Researcher: A site made of helices and loops, with exposed aromatic and aliphatic groups among arginines and small polar residues, asks a binder to cover greasy surface without stranding polar atoms. That is the problem Pseudomonas ribosome modulation factor poses for this nanobody.

Target: MAVDLPIPAPSGFDCWNRSLQGAFKKGVLAFLDGKPVSDCPYRDKRKDDGRLSWSRSYITAWHSGYQHCQRQQEAASE

Starting nanobody: EVQLVESGGGLVQAGGSLRLSCVASGIDLDFLLAAWYRQPPGNERDWVATIDLFETNYADSVKGRFTVSRDNAKNTLYLQMNSLEPEDTATYYCWDFFIQIWGQGTLVTVSS

Modeller: Every structure and outcome here is computed, so a verdict on binding describes a modelled interface that no experiment supports. Numbering is sequential along each chain and follows no antibody scheme. Each mutant is compared with the baseline, the best design so far.

Researcher: What does I27G+L33S+F98W do to the nanobody?

Modeller: It makes a poorer predicted binder. In CDR1, I27 originally rests on target G12 and C15, and L33 on target L52, S57 and T60. F98 in CDR3 sits among target W16, L20, T60 and A61. The mutant has no reliable placement, and no single replacement can be blamed.

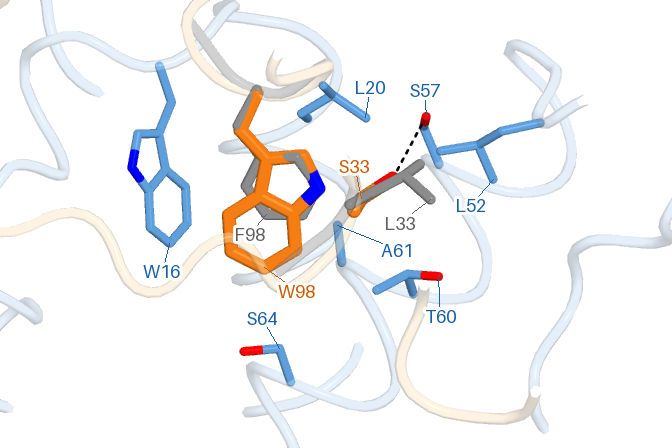
F98W and L33S, with old side chains gray and new ones orange, near target W16, L20, L52 and T60 in blue. In every panel, a dashed line is a polar contact in that particular model; the discussion ignores those that don't recur across predictions.

Researcher: And L53I, in CDR2?

Modeller: It comes out ahead in the prediction and becomes the baseline. Isoleucine keeps leucine's contacts with target T60 and H63 but leaves S64, while binder F97 gains target L52. Branching nearer the backbone may suit this helix face.

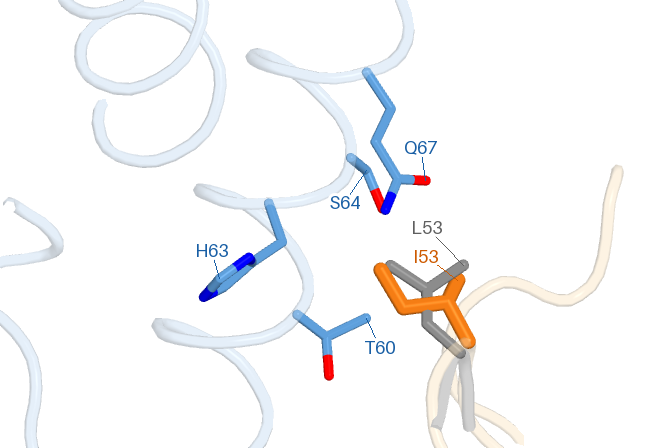
L53I beside target T60, H63 and S64.

Researcher: What about F98V?

Modeller: That is a far poorer predicted binder. F98 combines its packing with a backbone-to-backbone hydrogen bond to target N17, whereas the mutant cannot be placed with confidence. Valine is probably too short to fill the space between target W16, L20, T60 and A61.

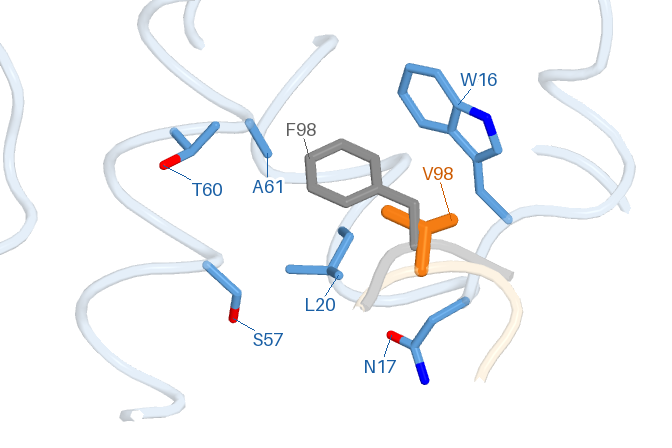
F98V laid onto the earlier design's pose, with target W16, N17, L20 and A61.

Researcher: How does D30I+F31L+I53L fare?

Modeller: It falls behind in the prediction. CDR1 positions 30 and 31 previously have no stable partner; now I30 grazes target R71 and L31 meets target P10. L53 regains target S64. However, binder I27 loses target C15 and binder Q100 loses target N17, which may offset the gains.

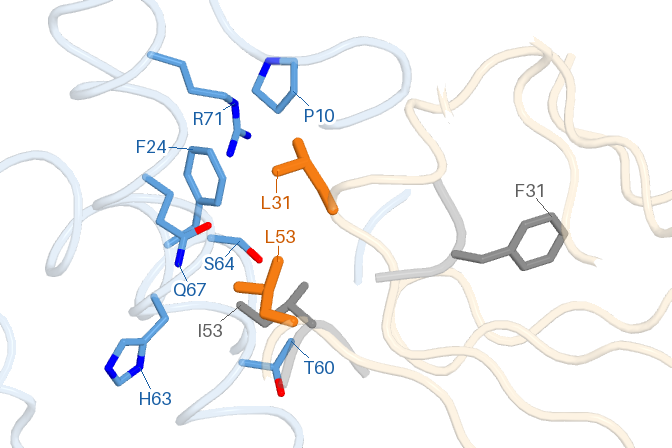
I53L and F31L with target P10, T60, H63 and S64.

Researcher: What happens with F54I?

Modeller: The prediction puts it far behind. F54 in CDR2 lies against target I59 and H63, and with isoleucine no dependable pose emerges. A flat ring plausibly covers that patch better than a branched chain.

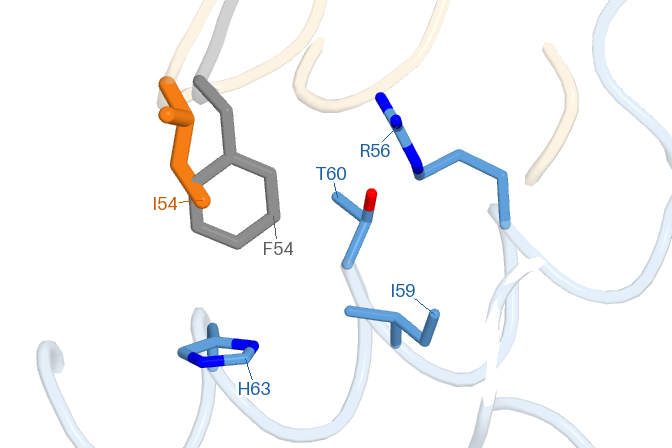
F54I near target I59 and H63.

Researcher: And I53Y?

Modeller: This mutant is a poorer predicted binder. Isoleucine's packing against target T60 and H63 gives way to an uncertain placement. Tyrosine may be too bulky here.

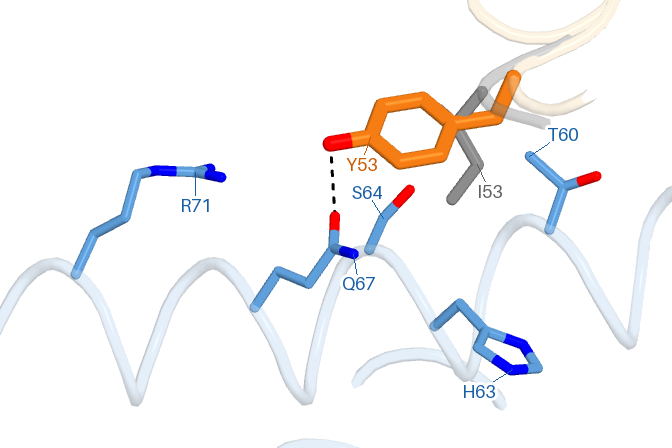
I53Y alongside target T60, H63, S64 and Q67.

Researcher: What of I27W+L33T+Q100L?

Modeller: It comes out far behind in the prediction. The baseline sets I27 against target G12 and C15, L33 against target R56, S57 and T60, and CDR3's Q100 against target N17 and W54. With these patches changed together and no trustworthy pose, the cause stays unresolved.

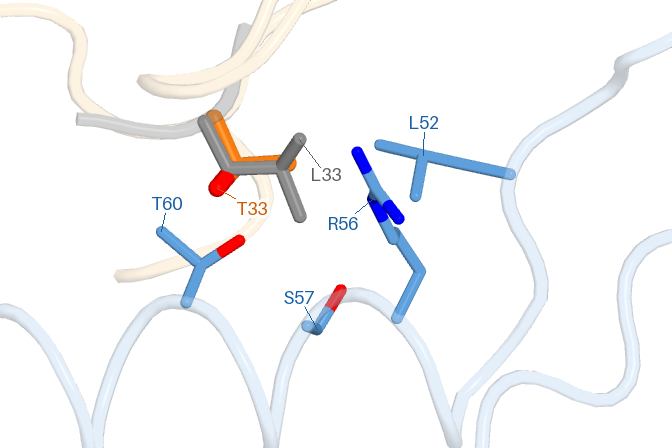
L33T facing target L52, R56, S57 and T60.

Researcher: How about D28S+F31L+I53L?

Modeller: The result is a poorer predicted binder. CDR1 position 28 loosens from target S11, and position 53 trades target T60 for S64. L31, unlike phenylalanine, reaches target P10, S64 and H68, with a backbone hydrogen bond to S64. Binder V2 gains target C15 and binder D30 forms a salt bridge with target R71, but I27 and Q100 again lose target C15 and N17. New contacts alone do not ensure improvement.

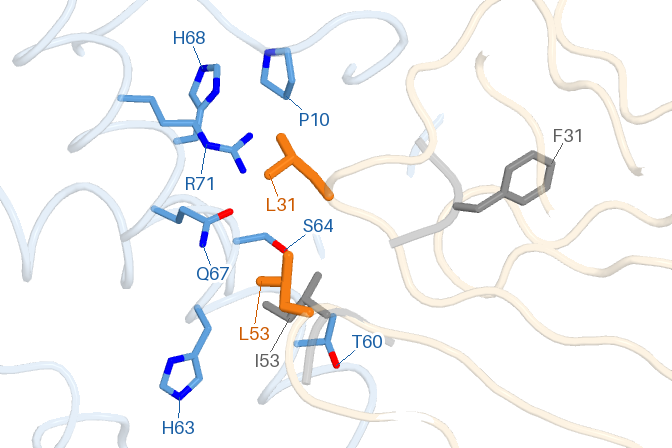
I53L and F31L among target P10, H63, S64 and H68.

Researcher: What does D28G+L29K+F97I give?

Modeller: A better predicted binder, which becomes the baseline. G28 only brushes target S11 and G12, where aspartate rested on S11, and previously unengaged position 29 skims target S11 and W16. In CDR3, position 97 keeps target S57 and swaps L52 for W54. Binder V2 and W95 pick up target C15 and L52 respectively, while Q100 loses target N17. The credit belongs to the combination.

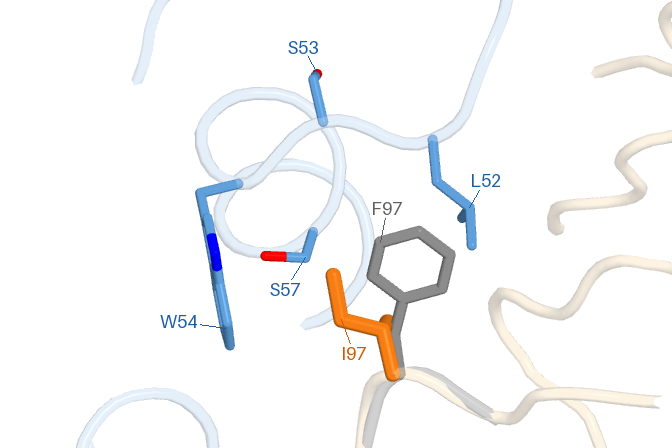
F97I next to target L52, W54 and S57.

Researcher: And L32P?

Modeller: It lands far behind in the prediction. L32 in CDR1 leans on target W16; proline gives that up for glancing contact with target T60 and S64, and binder I27 loses target C15. Proline restricts the backbone and lacks an amide hydrogen, so it may distort the loop.

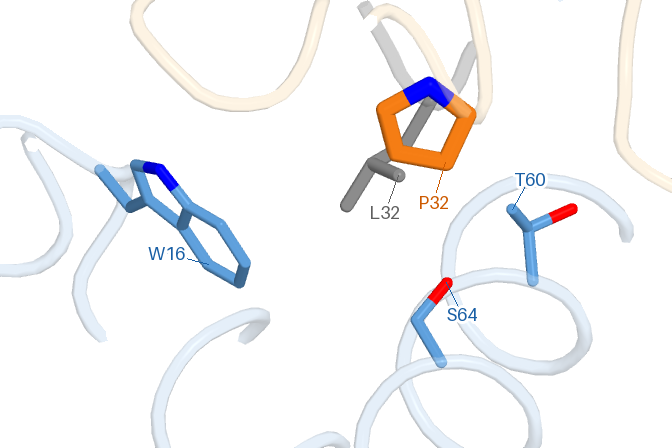
L32P with target W16, T60 and S64.

Researcher: What about L33Y?

Modeller: Tyrosine comes out ahead in the prediction and is kept. It preserves leucine's packing with target L52, R56, S57 and T60 and adds hydrogen bonds to the backbone of target R51 and S53. Pairing a ring with a hydroxyl seems to suit this partly polar spot, despite a lost hydrogen bond between binder Q100 and target N17.

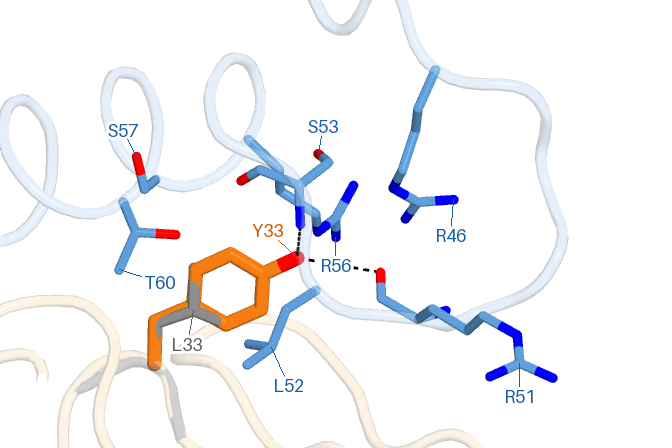
L33Y beside target R51, L52, S53 and R56.

Researcher: How does I53W+N57S+I97L compare?

Modeller: It is a poorer predicted binder. Position 53 spreads from target T60 onto H63, S64 and Q67. Position 57 in CDR2 still meets target G50, and position 97 still meets target W54 and S57. Binder T50 loses target L52, perhaps because CDR2 shifts, though the replacements cannot be separated.

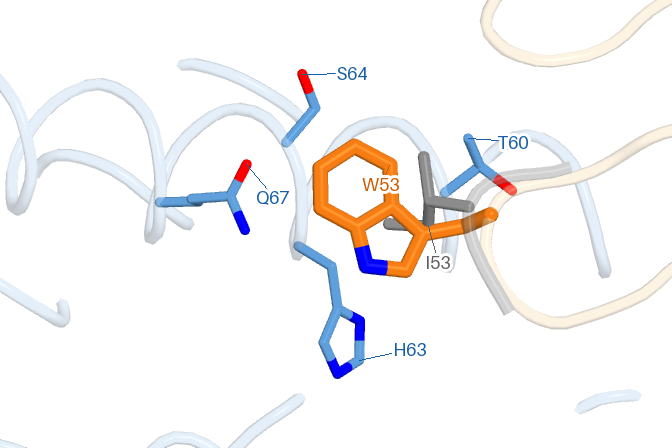
I53W along target T60, H63, S64 and Q67.

Researcher: And D30I+I97F+I99V?

Modeller: The prediction places it ahead, making it the baseline. Restored F97 extends beyond isoleucine's contacts, target W54 and S57, to L20, L52 and S53. V99 in CDR3 keeps target C15 but drops W16, and position 30 still has no steady partner. Binder K29 gains target P10 and a backbone hydrogen bond with S11, though it nears the similarly charged target R71. The ring's wider coverage may help, but its effect is not isolated.

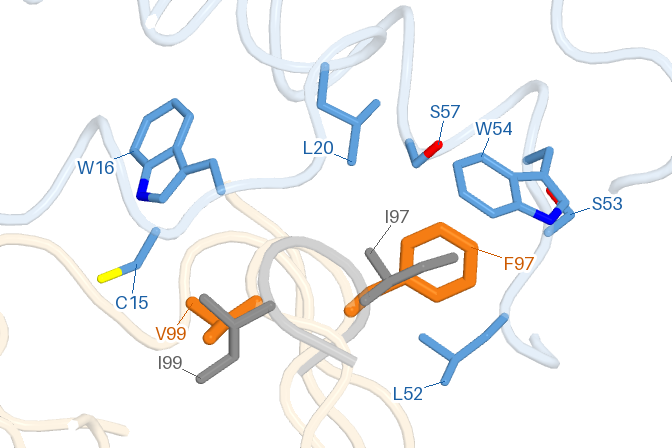
I97F and I99V with target C15, W16, L20, L52 and W54.

Researcher: What follows from I53T+F54L+F97I?

Modeller: A poorer predicted binder. Position 53 retreats from target T60 and H63 to a light touch on T60, and position 54 leaves target I59 and H63, just grazing R56. I97 retains only target W54 and S57, and framework Y37 of the binder loses target L52. Thinner hydrophobic coverage is a likely explanation.

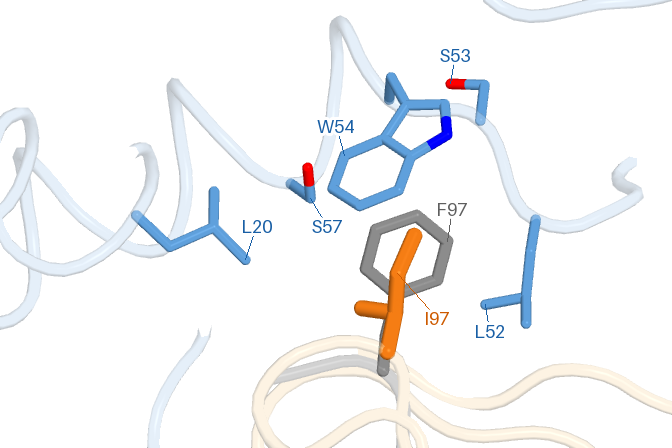
F97I near target L20, L52, W54 and S57.

Researcher: What about I53S+F54Y+F98M?

Modeller: That mutant trails far behind in the prediction. M98 keeps phenylalanine's partners, but binder S53 loses target T60 and H63, and Y54 leaves target I59 and scarcely reaches R56 and H63. Binder K29 releases target P10 and S11. Target L52 exchanges binder A35 for E55 and N57, and binder W95 gains target W54. The loosened CDR2 may be responsible, although methionine is not cleared.

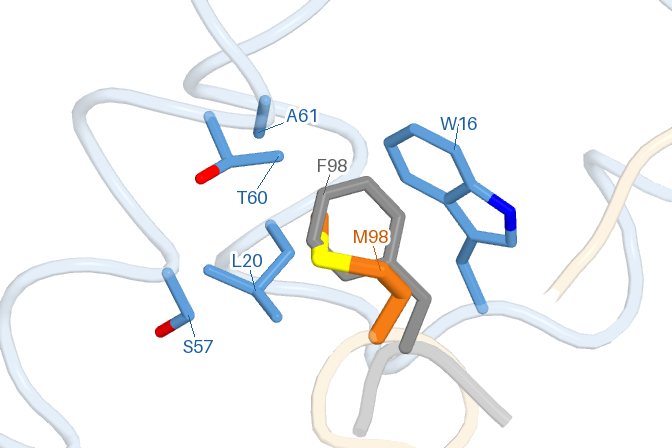
F98M amid target W16, L20, T60 and A61.

Researcher: And F54Y alone?

Modeller: It comes out behind in the prediction. Tyrosine stays against target H63 and hydrogen-bonds to it, but loses target I59. The polar bond apparently does not repay the lost nonpolar contact.

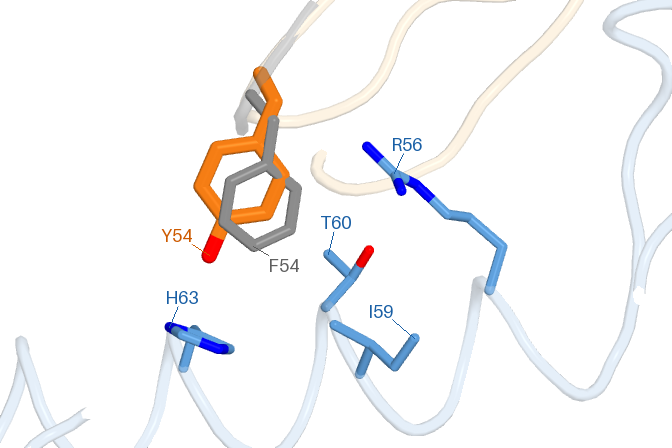
F54Y beside target I59 and H63.

Researcher: Which design is best overall?

Modeller: The one carrying D28G+L29K+D30I+L33Y+L53I+I99V, with position 97 back at phenylalanine. It is a far better predicted binder than the start, with a confidently modelled interface.

Its sequence: EVQLVESGGGLVQAGGSLRLSCVASGIGKIFLYAAWYRQPPGNERDWVATIDIFETNYADSVKGRFTVSRDNAKNTLYLQMNSLEPEDTATYYCWDFFVQIWGQGTLVTVSS

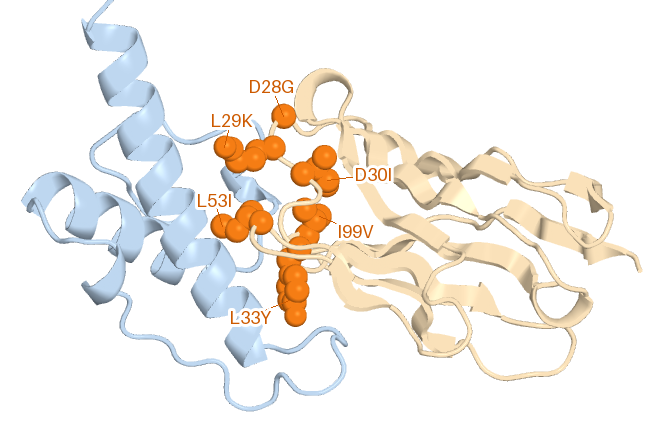
The whole final complex, with the target pale blue, the binder pale orange and side chains that differ from the start as orange spheres.

Researcher: So what does this target want from a binder?

Modeller: The predictions favor aromatic packing with well-placed polar groups. Single replacements support phenylalanine at 98 against target W16, L20, T60 and A61, phenylalanine at 54 against target I59 and H63, compact isoleucine at 53 against target T60 and H63, and tyrosine at 33, which both packs and bonds to the target backbone.

Less directly, the modelled interface favors binder F97, W95 and Y37 gathered around target L52, binder acids D52 and E55 paired with target R56, and CDR1 backbone bonds to target S11.

The predictions disfavor proline at binder position 32, small branched residues in place of the rings at 54 and 98, a hydroxyl on the ring at 54, and large aromatics at 53. They also caution against gaining contacts at the edge of the site while established ones slip away.